Shaping a minibinder for a Nitrosomonas PEGA domain

The surface this binder covers is part strand and part loop. The strands offer aromatic and aliphatic side chains alongside a glutamate, while the loops mix proline and leucine with polar groups. It belongs to a PEGA domain-containing protein from Nitrosomonas.

Target sequence: MALEFIVVQYPEKREVFIDGQLCGLTDATLYIQTGTHRFHLGEPKNYHPSEIVQTIWNTNPLEPAVIVFEKEVST

Starting binder, a helical design of 79 residues: NNNAAGGGSAAARYRRKRRRIREAKIALAEYVAFAKSNGYPMDEVFYDTEQKIRRIPDREARRELLQTLAELREEVARQ

Here is the predicted structure of the unmutated complex.
Amino acid sequence: MALEFIVVQYPEKREVFIDGQLCGLTDATLYIQTGTHRFHLGEPKNYHPSEIVQTIWNTNPLEPAVIVFEKEVST
Amino acid sequence: NNNAAGGGSAAARYRRKRRRIREAKIALAEYVAFAKSNGYPMDEVFYDTEQKIRRIPDREARRELLQTLAELREEVARQ
Repeated sequence: MALEFIVVQYPEKREVFIDGQLCGLTDATLYIQTGTHRFHLGEPKNYHPSEIVQTIWNTNPLEPAVIVFEKEVST
Repeated sequence: NNNAAGGGSAAARYRRKRRRIREAKIALAEYVAFAKSNGYPMDEVFYDTEQKIRRIPDREARRELLQTLAELREEVARQ
């Protein structure tokens, strides 16, 4: 089993869901299996994009994969 | 002593590098603890993780993270 390191960036701390499961918080290093994963920040959906699908591989603790969400403007 | 205008970018980059190394050490310790508590084959966990760290280009970061991994390996071996 190979685990990878990721960081999900967002302007504030909030929950990170990976493949539908709560896995941690934004702006913290998380670990998931190598492969393709679906990322979102749950409700409320006041961020963009609403989800990201990305293949994660070849990471290390210093150089995690970075997944970026932005705040949705004026809703 | 304060005579550098615009010279802080190198110092700022180094401070960010040190922060990233500290955070990486924390993440490494958390990962090892997670793998152990879930019954993963720890020899394979350490081997795989070591290979990932050895690919880090920065010599200072690589050395420090390998040292941290070695310390974690010793802790696990004692249990």

Every structure here is a model of the two proteins together, and every outcome is computed from such models rather than measured. Each mutant is built on the incumbent, the best design so far, and compared with it. Mutations are always in the binder, and the residues they touch are the target's.

What happens with tryptophan in place of Ile21 and tyrosine in place of Ala27? Both sit in helix 1, where Ile21 grazes target Leu62 and Ala27 rests against Thr29. Prediction: The pair binds worse in the calculation, and no reliable pose emerges. Two large rings may crowd the interface, though neither can be blamed individually.

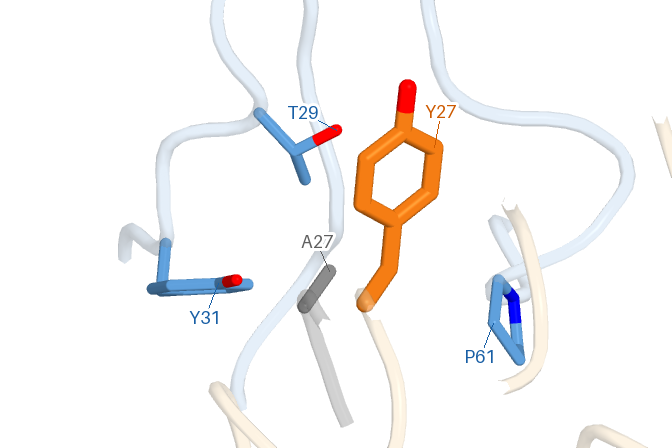
Tyrosine in place of Ala27 near target Thr29, Tyr31 and Pro61, with the old side chain gray, the new one orange and target residues blue. Only one of the repeated predictions is pictured each time, with dashes for its possible hydrogen bonds; the text follows the consensus of the predictions, so the two can differ.

How about histidine in place of Ile56, a loop residue lying against target Asn60 and Leu62? Prediction: The mutant is disfavored, and its placement is uncertain. A polar ring probably suits the leucine less than an aliphatic side chain does.

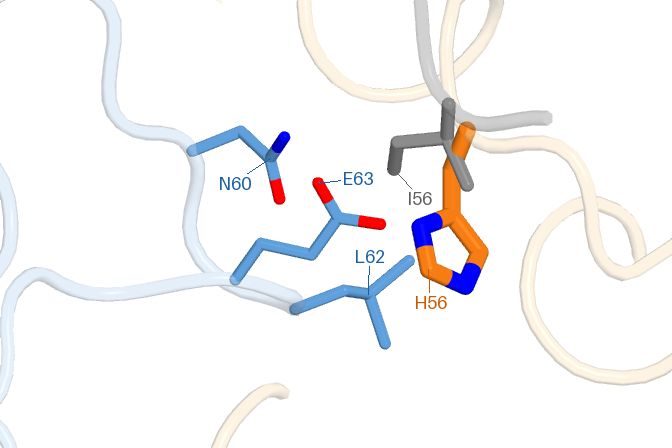
Histidine in place of Ile56, beside target Asn60, Leu62 and Glu63.

What about arginine in place of Lys52, plus tyrosine in place of Pro57? From helix 2, Lys52 forms a salt bridge with target Glu4 and a hydrogen bond to the Leu3 backbone, while loop residue Pro57 brushes Glu63. Prediction: The calculation favors this pair, making it the incumbent. Arg52 keeps the salt bridge and bonds to the Thr59 backbone, while Tyr57 finds no steady partner. Binder Ala27 gains a backbone hydrogen bond to target Tyr31, and binder Tyr40 meets Leu3. Arginine's broad, charged tip plausibly links strand and loop, but the two mutations are not tested apart.

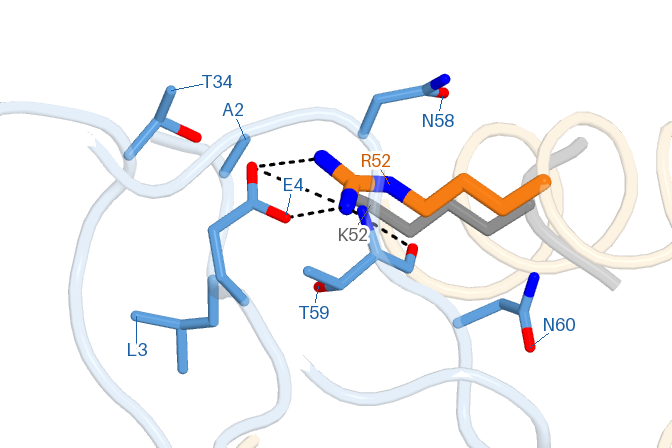
Arginine in place of Lys52, near target Leu3, Glu4 and Thr59.

What does valine in place of Ile53 do, where helix 2 just reaches target Pro61? Prediction: It is expected to bind worse. Valine actually sits against Pro61, so the contacts do not explain the loss.

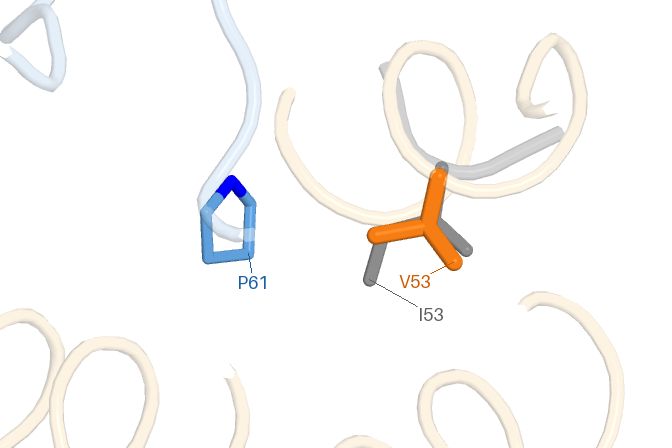
Valine in place of Ile53, beside target Pro61.

How does leucine in place of Arg20 fare with serine in place of Arg52? Arg20, in helix 1, lies against target Leu62 and bonds to its backbone, while Arg52 holds Glu4 and Thr59. Prediction: The mutant is strongly disfavored, with no dependable pose. Neither replacement can reproduce arginine's long polar reach, which may be why.

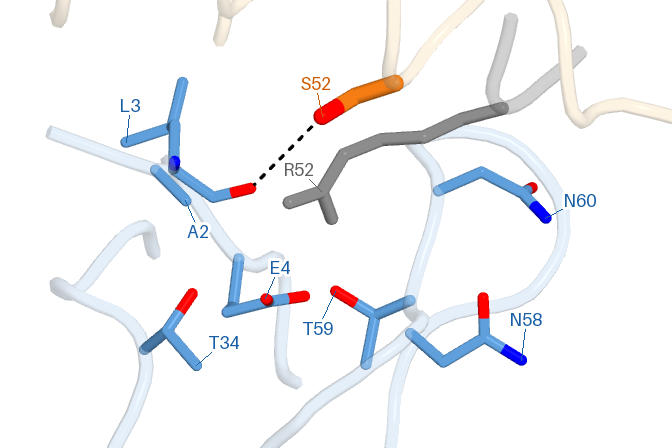
Serine in place of Arg52, near target Glu4 and Thr59.

And tyrosine in place of Arg52, the partner of target Glu4 and Thr59, as a single mutation? Prediction: Modeled binding is far worse, and the pose is unresolved. A rigid, neutral ring cannot form the salt bridge and may fit poorly too.

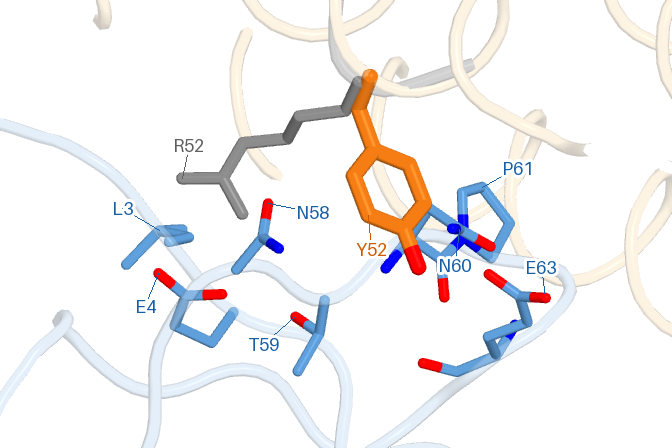
Tyrosine in place of Arg52, laid onto the earlier design's pose near target Glu4 and Thr59.

What follows from asparagine in place of Asp48 and tyrosine in place of Leu65? Asp48 in helix 2 skims target Ala2, and Leu65 in helix 3 skims Leu62. Prediction: The calculation heavily disfavors the pair and cannot place it reliably. Lost charge or added bulk could be responsible.

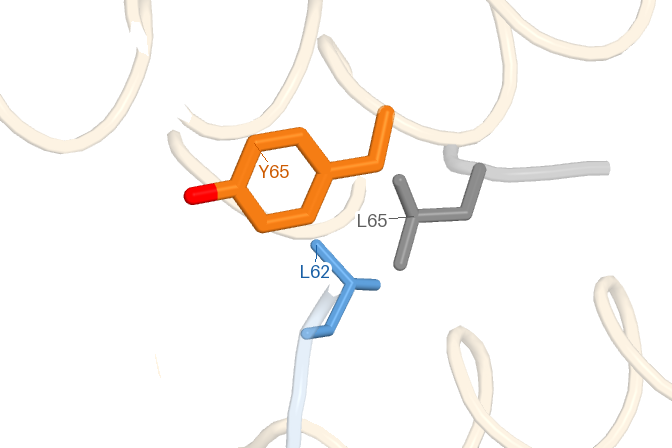
Tyrosine in place of Leu65, beside target Leu62.

What about isoleucine in place of Arg20, which both presses against target Leu62 and bonds to its backbone? Prediction: This mutant is computed to bind worse. Isoleucine hardly reaches Leu62, and its side chain cannot donate a hydrogen bond, suggesting that length and polarity matter here.

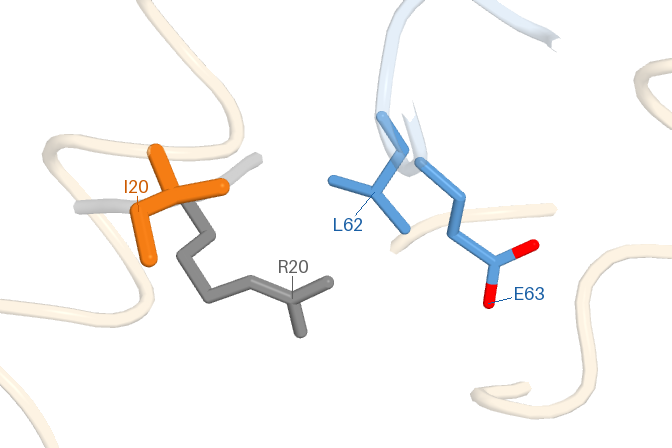
Isoleucine in place of Arg20, near target Leu62 and Glu63.

How does phenylalanine in place of Leu65 fare, at the fringe of target Leu62? Prediction: It is strongly disfavored. The ring settles against Leu62, but binder Ala24 loses its own contact there. An aromatic at this position seems to disturb the neighboring fit, as tyrosine may also do.

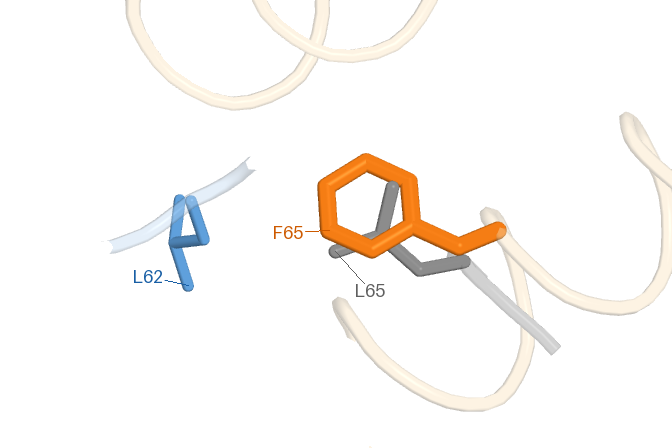
Phenylalanine in place of Leu65, beside target Leu62.

What does glutamine in place of Arg55 do, where helix 2 lightly touches target Asn58? Prediction: The calculation is about neutral, so the incumbent stays. Glutamine touches Asn58 just as lightly, and binder Phe34 loses a contact with Leu3. The charge here appears to contribute little.

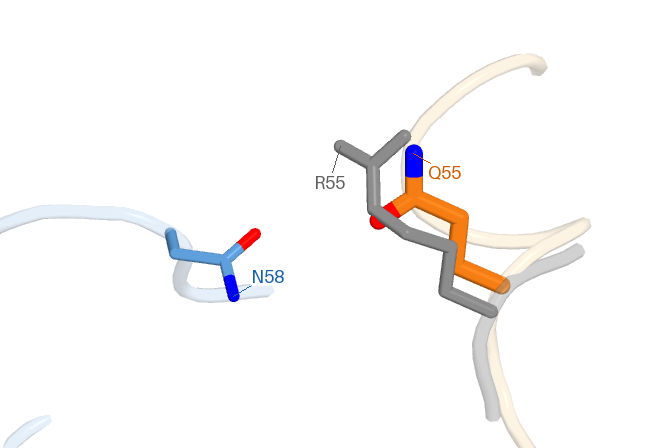
Glutamine in place of Arg55, beside target Asn58.

What happens with methionine in place of Ile21, which grazes target Leu62, and tryptophan in place of Arg52, which links Glu4 and Thr59? Prediction: Binding is predicted to be far worse, without a trustworthy pose. Losing the salt bridge is a likely cause, although methionine may contribute.

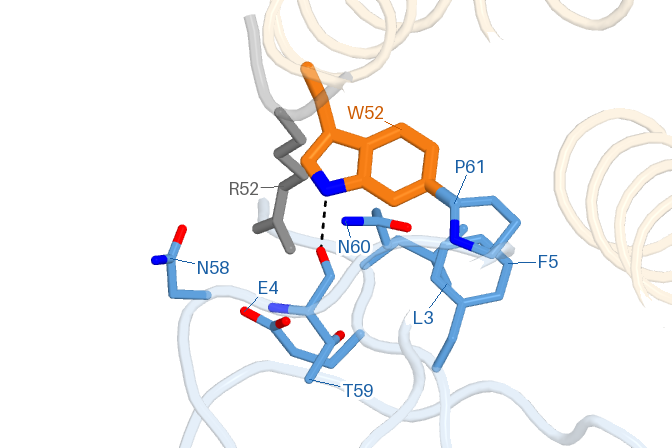
Tryptophan in place of Arg52, near target Glu4, Phe5 and Thr59.

How about leucine in place of Arg52, at that same link between target Glu4 and Thr59? Prediction: The calculation disfavors it. Leucine lies against Leu3 and Phe5 instead, and the binder shifts. Its Ala61 gains Leu62, but Ala24 leaves Leu62, Leu28 leaves Pro61, and Ala27 loses its bond to target Tyr31. The new hydrophobic contacts apparently do not repay those losses.

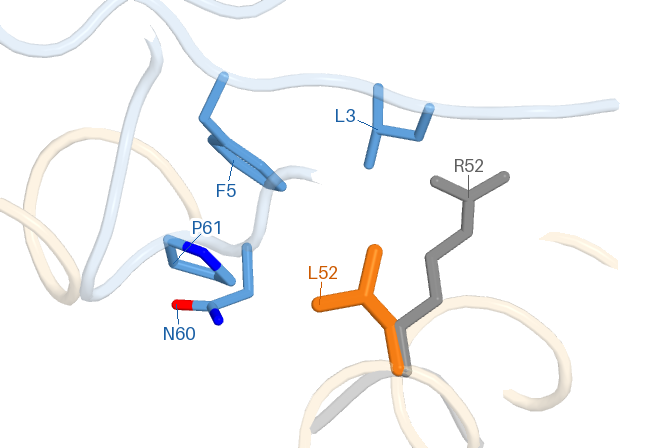
Leucine in place of Arg52 near target Leu3 and Phe5, with the old binder laid onto the new pose.

What comes of arginine in place of Ala27, which touches target Thr29 and bonds through its backbone to target Tyr31? Prediction: The mutant is predicted to bind better and becomes the incumbent. Arg27 stretches across Phe5, Thr29, Pro61 and Pro64, hydrogen bonding to Thr29 and the Pro61 backbone. Its flexible stem likely fills space that alanine leaves open, while its tip finds polar partners.

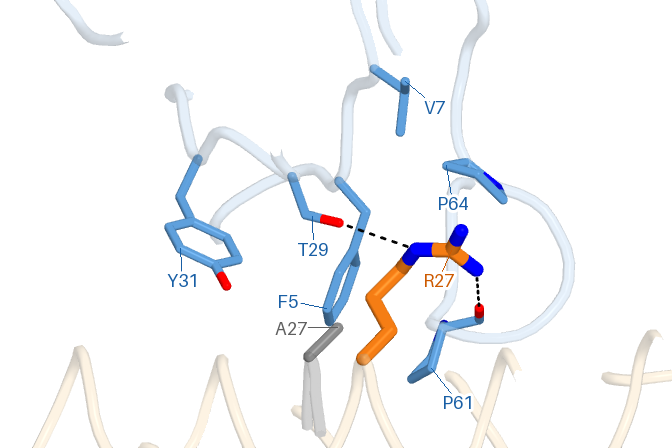
Arginine in place of Ala27, among target Phe5, Thr29, Pro61 and Pro64.

What about isoleucine in place of Phe34, where helix 1 meets target Tyr31? Prediction: Favored by the calculation, this mutant takes over as incumbent. Ile34 keeps the contact, and binder Glu30 now lies against the same tyrosine and hydrogen bonds to it, although Arg52 loses a bond to the Leu3 backbone. The smaller side chain may let the helix settle closer.

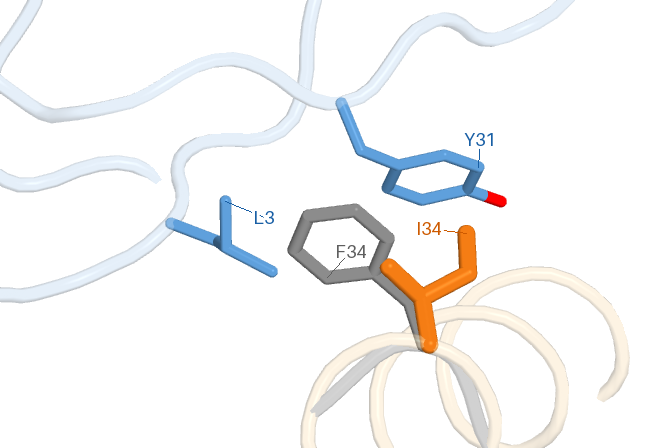
Isoleucine in place of Phe34 near target Leu3 and Tyr31, with the old binder laid onto the new pose.

How do methionine in place of Arg27 and leucine in place of Glu30 fare together? Arg27 spans target Phe5, Thr29, Pro61 and Pro64, while Glu30 bonds to target Tyr31. Prediction: The pair is disfavored. Met27 touches Thr29 and makes a backbone bond to target Tyr31, which Leu30 touches without bonding. Binder Arg52 gains Asn58, while Ile53 loses Pro61. The missing side-chain hydrogen bonds and reduced coverage probably both count.

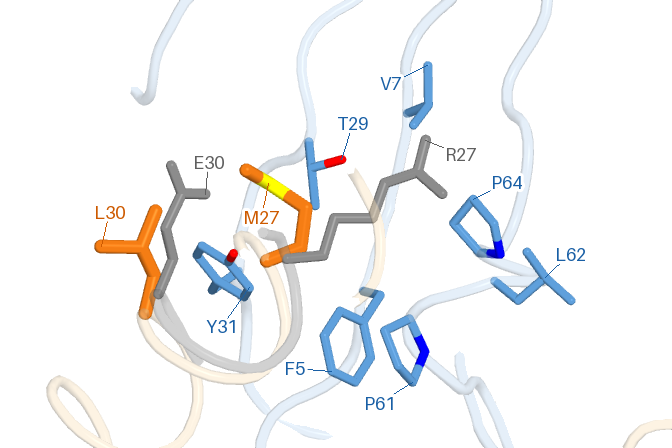
Methionine in place of Arg27 and leucine in place of Glu30, near target Thr29, Tyr31 and Pro61.

What does valine in place of Ala24 do, where helix 1 rests on target Pro61 and Leu62? Prediction: Computed binding is far worse. Valine keeps both contacts, but binder Arg27 no longer nestles against Phe5, Pro61 or Pro64. The extra methyl groups may wedge the helix away from the target.

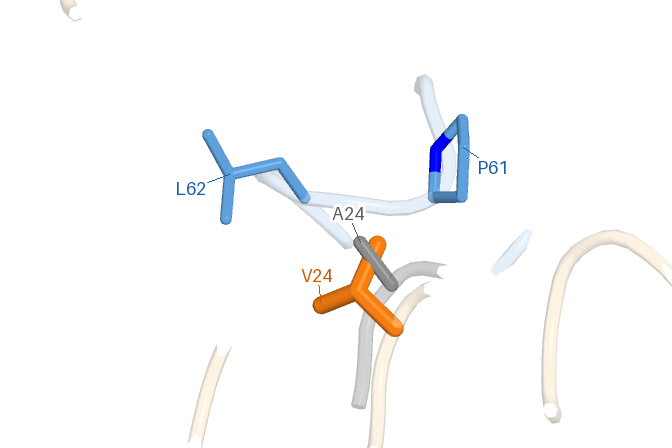
Valine in place of Ala24, beside target Pro61 and Leu62.

What happens with asparagine in place of Ile56 and methionine in place of Ala61? Ile56 covers target Asn60 and Leu62, and Ala61 meets Leu62 from helix 3. Prediction: The calculation strongly disfavors this mutant. Both new residues touch Leu62, as does binder Leu65, but the Asn60 contact disappears and binder Arg20 loses its packing and hydrogen bond with Leu62. Either mutation could be upsetting the fit around that leucine.

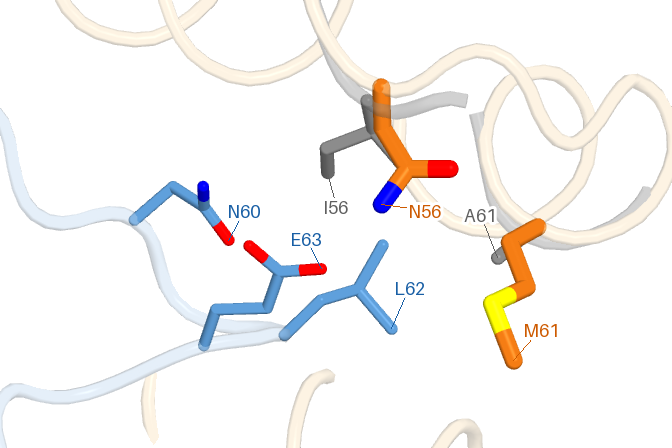
Asparagine in place of Ile56 and methionine in place of Ala61, near target Asn60, Leu62 and Glu63.

The best design overall carries arginine in place of Ala27, isoleucine in place of Phe34, arginine in place of Lys52 and tyrosine in place of Pro57. It is predicted to bind far better than the start, with a confidently modeled interface.

Final sequence: NNNAAGGGSAAARYRRKRRRIREAKIRLAEYVAIAKSNGYPMDEVFYDTEQRIRRIYDREARRELLQTLAELREEVARQ

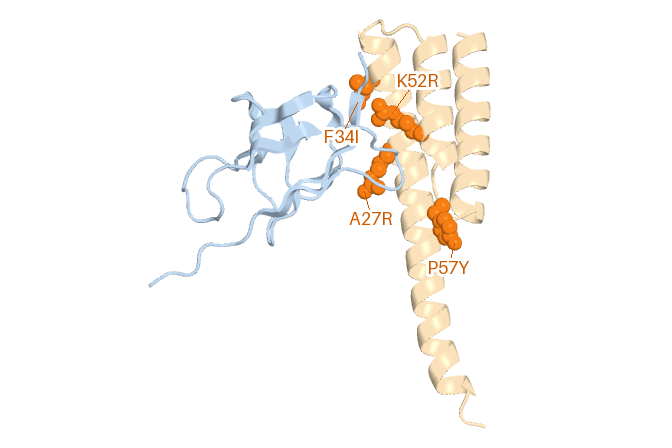
The final complex, with the target pale blue, the binder pale orange and side chains that differ from the start as orange spheres.

What does this target want? The predictions favor long side chains with polar tips at the binder's anchors: Arg52 for target Glu4 and the Thr59 backbone, Arg27 for Thr29 and the surface formed by Phe5, Pro61 and Pro64, and Arg20 for Leu62 and its backbone. Against target Tyr31 they favor isoleucine over phenylalanine at binder position 34, with Glu30 supplying a hydrogen bond. The binder's own Tyr31 and Tyr40 cover the region around target Leu3, though neither is varied here.

Around target Pro61 and Leu62, the predictions favor a close aliphatic fit, with a small alanine at binder position 24, isoleucines at 53 and 56, and leucine at 65. They argue against extra bulk at 24, aromatic rings at 65, polar residues at 56, and trading any of the anchoring arginines for a neutral side chain.